A single histidine lies on a strand at this binding site, in a surface rich in arginines and dotted with hydrophobic side chains. It belongs to the target, a HigB family toxin of a type II toxin-antitoxin system from Verrucomicrobiota. Every structure and every effect on binding described here comes from computation, with no laboratory test behind it.

The target sequence is: MRIITRKFLEAAKRTHAKARAPLDHWFRITRAAQWRDFNQTRKTFAHADQVTAKSGRIVTVFNITNDFRLITAIHYNRQEVFTMRFLTHAEYSKNTWIASL

The starting binder, a helical minibinder of 88 residues, is: LREEIRELLEEAEELWEEIVELAKELGELNRRIGRQYFNDGQFAIDLARELAGSDDDLEQNKKNIEEIVQVMKEMIRDIKRLIRELRQ

The two are predicted to dock like this:
């Protein structure tokens, strides 16, 4: 999968040392992956979840440890993953990010 | 550097306008695929706008927006090809 862009990953690694190794792992696996649908994504990351944003757009949420969530948009027909948000579990649970997507 | 980022965002905005029109045309031929390309284009331009407004690392932001512009050009080529194929 082509990852667009690493901005939120680099910011997260600067802010949260505990997220560094898990985000590097997620990046390596995802870059090498060729997911054709969400079922294949979930076979790779069993806790991945799909959420419908307020706009009606579908996003895929990855657990980065129990403490963090990475919000992405996956376009399987183009083999692309957009990194949209990196949130603590507390920020994710407030659901304010749904309205901005 | 800031001027280059503004120019890149302006290019991305022009490409977004073209993607909107092409994705609508594609959607008349295949609703699911047209919607997917519209959403893909929307995520791309939203990310480009966010990067262009950031002062964190201007050189990295420029490189990231350049990548987004290239992706948007690829989307346009793909949509045009699909429209031709579906009309045959």
């Amino acid at each position: 999968m082509r990852i667009i862009t690493r901005k939120f990953l680099e910011a997260a690694k600067r802010t949260h040392a505990k997220a560094r190794a898990p985000l590097d792992h997620w990046f390596r696996i995802t870059r090498a992956a060729q997911w054709r649908d969400f079922n294949q994504t979930r076979k790779t990351f069993a806790h991945a979840d799909q959420v419908t944003a307020k706009s009606g757009r579908i996003v895929t949420v990855f657990n980065i440890t129990n403490d963090f969530r990475l919000i992405t948009a996956i376009h399987y027909n183009r083999q692309e993953v957009f990194t949209m948000r990196f949130l603590t579990h507390a920020e994710y649970s407030k659901n304010t990010w749904i309205a901005s997507l | 550097l800031r001027e280059e980022i503004r120019e890149l965002l302006e290019e991305a905005e022009e490409l977004w306008e073209e993607i909107v029109e092409l994705a609508k045309e594609l959607g008349e031929l295949n609703r699911r695929i047209g919607r997917q390309y519209f959403n893909d284009g929307q995520f791309a331009i939203d990310l480009a706008r966010e990067l262009a407004g950031s002062d964190d690392d201007l050189e990295q932001n420029k490189k990231n927006i350049e990548e987004i512009v290239q992706v948007m050009k690829e989307m346009i080529r793909d949509i045009k090809r699909l429209i031709r194929e579906l009309r045959q």

The binder meets the target mainly through its second and third helices. Each candidate makes one or more changes to the current lead, initially the starting binder, and is compared with it.

We begin with Asp40Asn in helix 2, where the aspartate rests against the target's His75 and hydrogen-bonds to it. When you put this change into the binder, predicted affinity rises sharply, and the candidate becomes the current lead. Asparagine keeps both interactions, while binder Gln36 gains a hydrogen bond to target Asn77 and binder Leu47 reaches target Phe8. Perhaps a neutral amide is more comfortable than a carboxylate near the target's Glu80.

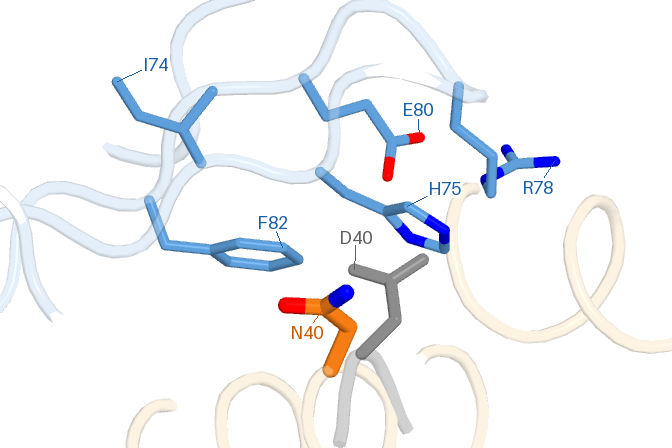
Asp40Asn beside target His75, Arg78 and Glu80, with the old side chain gray, the new one orange and target residues blue. The close-ups each come from a single predicted structure, whose polar contacts are dashed; some don't hold up in repeat predictions, and the text doesn't count them.

Asn64Asp alters a helix 3 residue that lies against target Thr5. In the model, it makes no real difference to binding and is not kept. The aspartate hydrogen-bonds to Thr5 and to the backbone of target Lys7, so extra hydrogen bonds need not bring a gain.

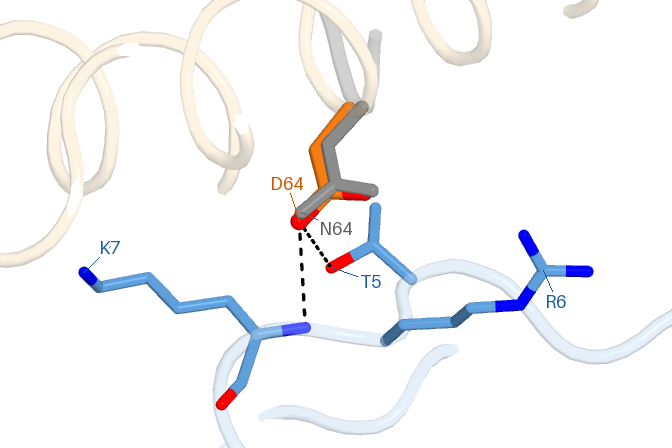
Asn64Asp with target Thr5, Arg6 and Lys7.

Glu67Arg reverses a charge in helix 3, where the glutamate only grazes the target's Arg2 to Thr5. Predicted engagement is reduced relative to the current lead. The arginine lies against target Arg2, and repulsion between them may outweigh the new bonds that other binder residues make to target Lys7.

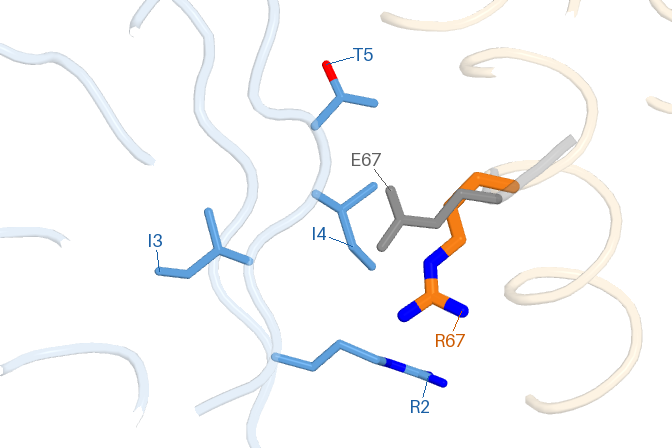
Glu67Arg with target Arg2, Ile3, Ile4 and Thr5.

Tyr37Phe removes the hydroxyl from a helix 2 ring that leans on target His75 and Arg78. With this change, predicted affinity falls steeply, and the model cannot place the binder reliably. The ring's polar tip may matter, although its contacts do not explain so large a loss.

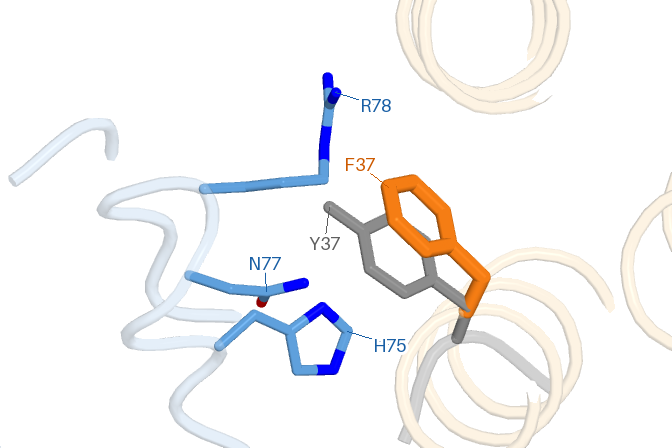
Tyr37Phe with target His75, Asn77 and Arg78.

Asn40Trp replaces the amide bonded to target His75 with a bulky ring. The model says this probably impairs binding severely. Tryptophan spreads over target Ala73, Ile74, His75 and Phe82, but the hydrogen bond disappears and binder Tyr37 loses target Arg78. Added surface seems a poor substitute for a well-fitted polar group.

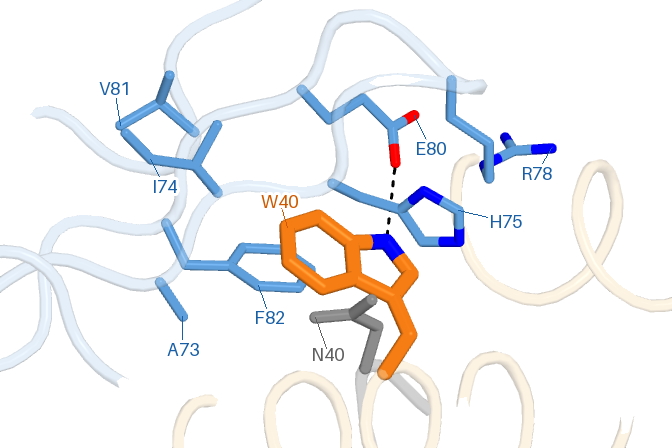
Asn40Trp with target Ala73, Ile74, His75 and Phe82.

Phe43Asp changes a helix 2 residue nestled against target Arg57, Val59, Ala73 and Met84. Computed engagement improves relative to the current lead, and this candidate takes over. The aspartate forms a salt bridge with Arg57 and a hydrogen bond to target His75, while binder Asn40 gains a hydrogen bond to target Asn77. Satisfying these polar partners appears to be worth more than covering the hydrophobic patch.

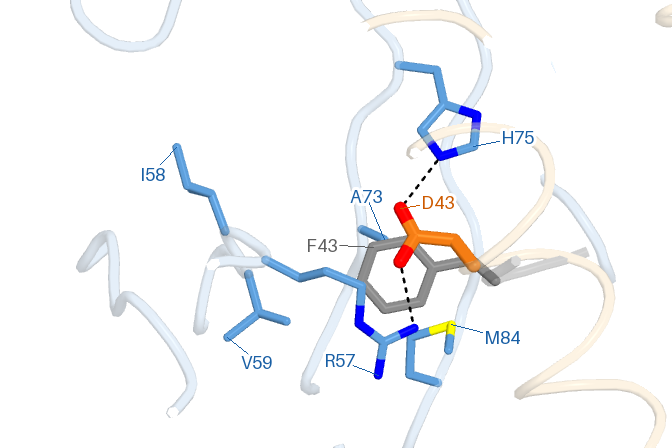
Phe43Asp with target Arg57, Val59, Ala73, His75 and Met84.

Asn40Leu acts on a residue that now bonds to target His75 and Asn77 and touches Arg78. When you put leucine here, predicted affinity drops greatly, and no dependable binding position emerges. Leucine is close to asparagine in size but its side chain cannot hydrogen-bond, which is the likely problem.

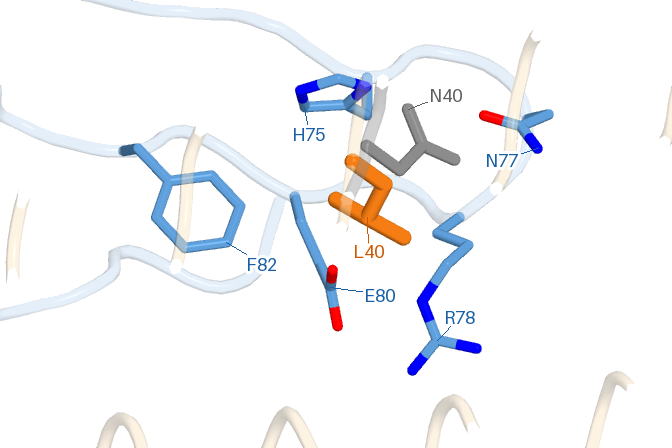
Asn40Leu with target His75, Asn77 and Arg78.

Ile68Met lengthens a helix 3 side chain that just brushes target Ile4. It is expected to leave binding about the same, and the lead stands. Methionine reaches target Ile4, Thr5 and Phe82, but binder Asp57 loses its salt bridge to target Arg14, so gains and losses may cancel.

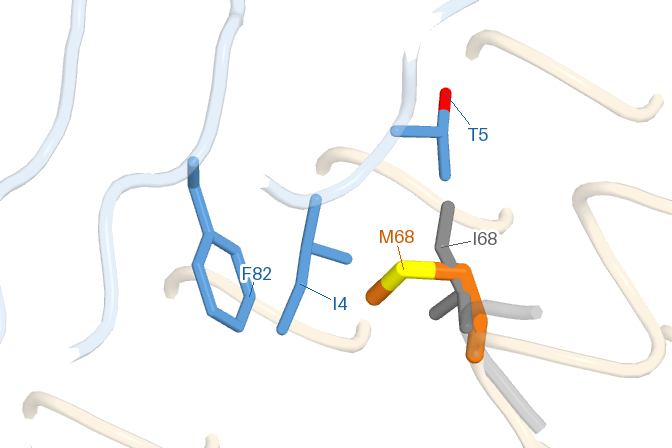
Ile68Met with target Ile4, Thr5 and Phe82.

Glu50Gln neutralizes a helix 2 residue that is salt-bridged to target Arg85. Modelled engagement is comparable to that of the current lead, which stays. Glutamine hydrogen-bonds to Arg85 and to the backbone of target Met84, apparently making up for the lost charge pair.

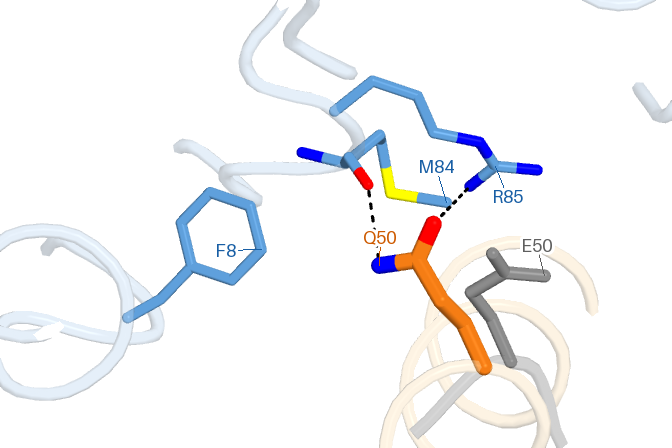
Glu50Gln with target Met84 and Arg85.

Gln42Glu and Met75Phe come together. The glutamine, in helix 2, touches target Arg57, and the methionine, in helix 3, touches target Arg78 and Phe82. With both in the binder, predicted affinity falls. The new residues keep those partners, with no salt bridge from Glu42, while binder Asn40 loses Arg78. The loss cannot be assigned to either change.

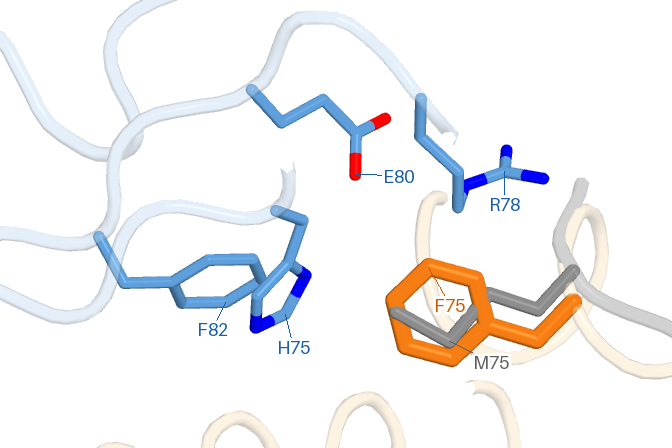
Met75Phe with target His75, Arg78, Glu80 and Phe82.

Asn64Asp and Glu67Arg now return as a pair. Here the asparagine hydrogen-bonds to target Thr5 and touches Lys7, and the glutamate skims target Ile3 to Thr5. By the model's estimate the pair probably improves binding, and both enter the lead. Asp64 bonds to the Lys7 backbone, Arg67 lies against target Arg2 and Ile4, and binder Leu51, Ser54 and Asp56 engage Lys7. Neither change helped alone. The aspartate may offset the arginine's charge one helical turn away, though the lead has also gained Asp43 since those comparisons.

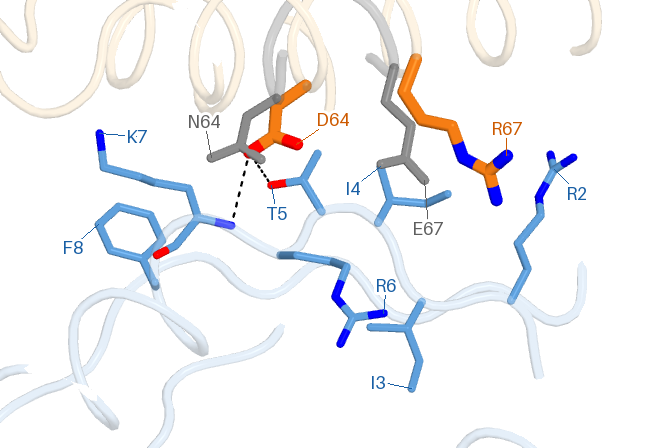
Asn64Asp and Glu67Arg with the target stretch from Arg2 to Phe8.

Gln42Lys, Ala48Val and Lys63Glu form the next candidate. Gln42 touches target Arg57, whereas Ala48 in helix 2 and Lys63 in helix 3 have no lasting target contact. Predicted engagement is greatly improved, and all three are carried forward. Lys42 sits near the like-charged Arg57, and the other two still have no steady partner. Elsewhere, binder Leu47 gains target Phe82, and binder Gln60 and Asn61 meet target Arg6 and Lys7, respectively, as some other contacts fade. The contacts do not account for the gain, and no single change can claim it.

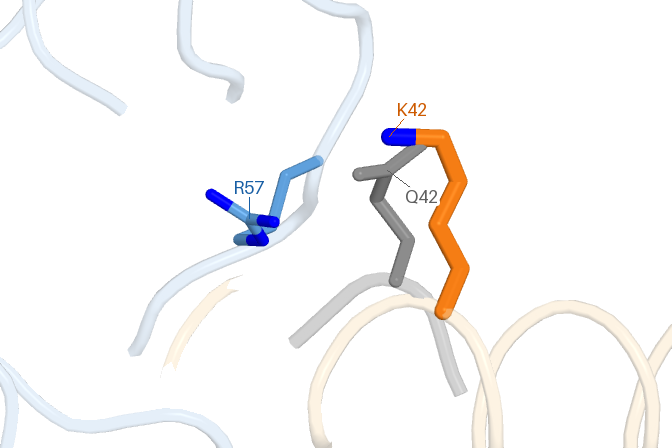
Gln42Lys with target Arg57.

Ser54Thr, Asp56Phe and Asp64Gly all alter partners of target Lys7. In the loop between the helices, Ser54 hydrogen-bonds to it and Asp56 forms a salt bridge, while Asp64 bonds to the target backbone at Arg6 and Lys7. When you put all three into the binder, expected affinity plunges. The new loop residues lose steady contact, and the glycine hardly reaches target Thr5. Dismantling the polar network around Lys7 is the likely cause.

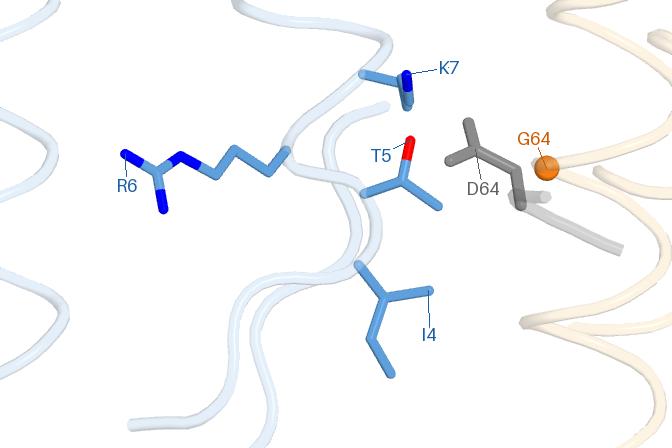
Asp64Gly with target Ile4, Thr5, Arg6 and Lys7.

Gln60Glu adds a charge to a helix 3 residue resting on target Arg6 and Lys7. It probably makes no difference to modelled binding and is set aside. The glutamate trades Arg6 for a salt bridge with target Arg14, seemingly an even exchange.

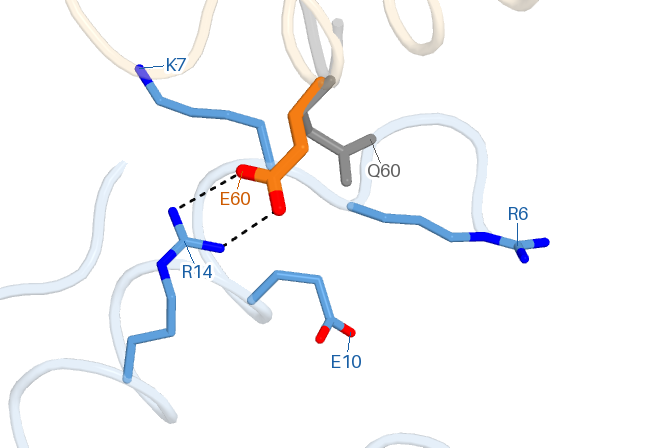
Gln60Glu with target Arg6, Lys7 and Arg14.

Gln60Glu is then combined with Arg67Gln. Gln60 touches target Arg6 and Lys7, and Arg67 now hydrogen-bonds to the backbone of target Ile3 and Ile4. Computed engagement is much reduced. Glu60 again pairs with target Arg14, but Gln67 makes only glancing contact, and binder Leu51 and Ser54 lose Lys7. Because Gln60Glu alone is neutral, suspicion falls on the loss of arginine's long reach to the backbone.

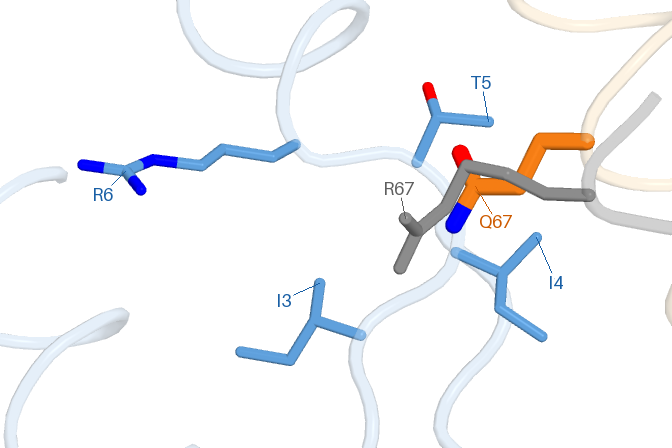
Arg67Gln with target Ile3, Ile4, Thr5 and Arg6.

Asn40Leu, Glu50Lys and Arg67Thr replace the residues that bond, respectively, to the target's His75 and Asn77, its Arg85, and its backbone at Ile3 and Ile4. With these in the binder, predicted affinity falls heavily, and the complex has no reliable arrangement. Asn40Leu did as much alone in an earlier lead, so we learn little about the other two.

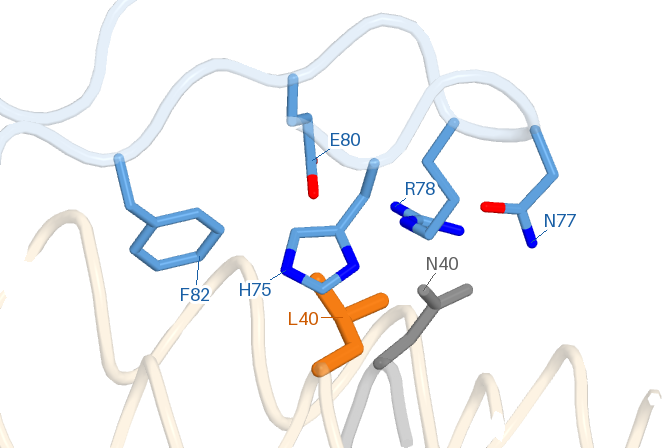
Asn40Leu with target His75, Asn77, Arg78 and Glu80.

Asp57Tyr changes a binder loop residue that is salt-bridged to target Arg14. The model suggests that it badly impairs binding. Tyrosine only skirts target Arg14 and Thr15, while binder Leu51 and Ser54 lose target Lys7 and binder Leu47 loses target Phe82. The charge pair may hold the loop and its neighbors in position.

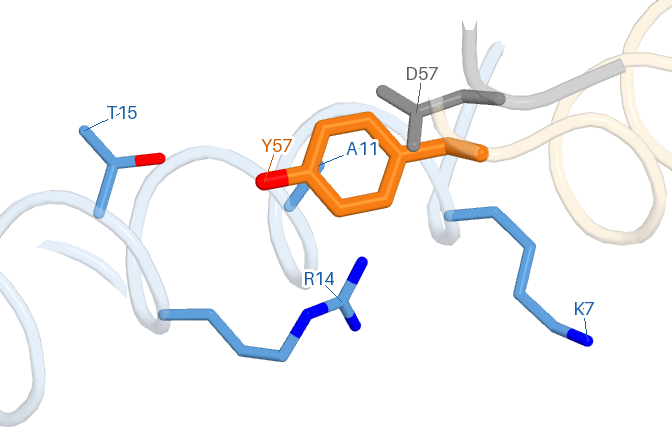
Asp57Tyr with target Lys7, Arg14 and Thr15.

Leu47Val shortens a helix 2 residue touching target Thr5 and Phe82, and Met75Arg puts a charge on the residue lying against target Arg78. Predicted engagement is far below that of the current lead, with the binder's placement left uncertain. Lost hydrophobic reach and repulsion between arginines are both plausible, and this candidate cannot separate them.

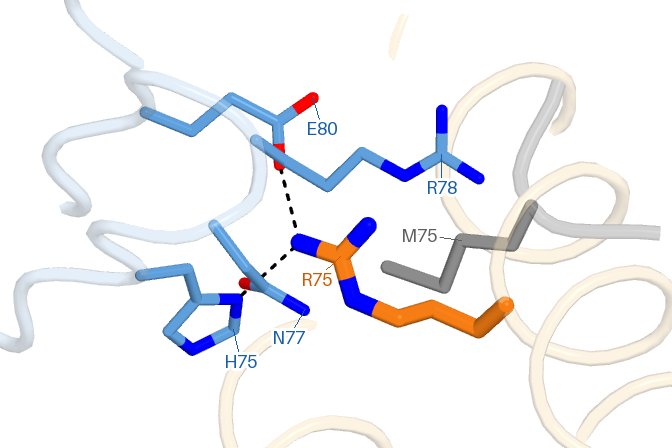
Met75Arg with target His75, Asn77, Arg78 and Glu80.

Asn40Ser, Asp43Pro and Glu50Leu all lie in helix 2. Asn40 and Asp43 both bond to target His75, and Asp43 and Glu50 pair with target Arg57 and Arg85, respectively. When you put these changes into the binder, predicted affinity drops sharply, and the model finds no convincing complex. Serine may be too short, proline tends to break helices and leucine cannot pair with a charge, so any of them could contribute.

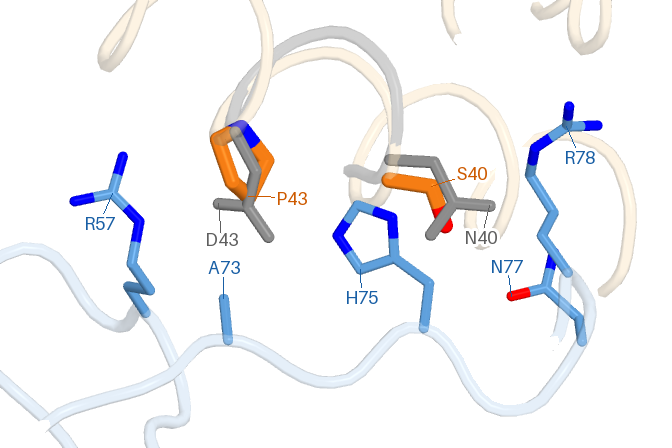
Asp43Pro and Asn40Ser, laid onto the earlier design's pose, with target Arg57, His75 and Asn77.

The best design overall is the current lead, which carries Asp40Asn, Gln42Lys, Phe43Asp, Ala48Val, Lys63Glu, Asn64Asp and Glu67Arg. It is predicted to bind far better than the starting binder, and its interface is modelled with confidence.

Its sequence is: LREEIRELLEEAEELWEEIVELAKELGELNRRIGRQYFNNGKDAIDLVRELAGSDDDLEQNKEDIERIVQVMKEMIRDIKRLIRELRQ

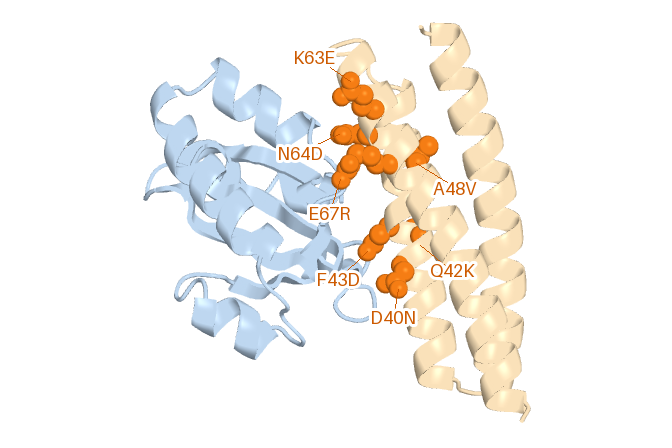
The whole final complex, with the target pale blue, the binder pale orange and side chains that differ from the start as orange spheres.

For this target, the predictions favor precisely placed polar groups over added bulk. Around target His75, the binder does best with asparagine at 40 and aspartate at 43, the latter also pairing with target Arg57, and with tyrosine rather than phenylalanine at 37. Around target Lys7 and Arg14, the favored arrangement is a polar loop of Ser54, Asp56 and Asp57, followed by Asp64 and Arg67 together, bonding to the target backbone. Binder Leu47 and Met75 supply hydrophobic contact, and Glu74 and Asp78 pair with target Arg78, though none of these four is changed alone.

There is some latitude at binder positions 50 and 60, where glutamate and glutamine fare alike, and at 68, which accepts methionine. The predictions argue against hydrophobic residues at 40, an aromatic ring in place of Asp57, stripping away the partners of target Lys7, and introducing Arg67 without the acidic residues that accompany it in the best design.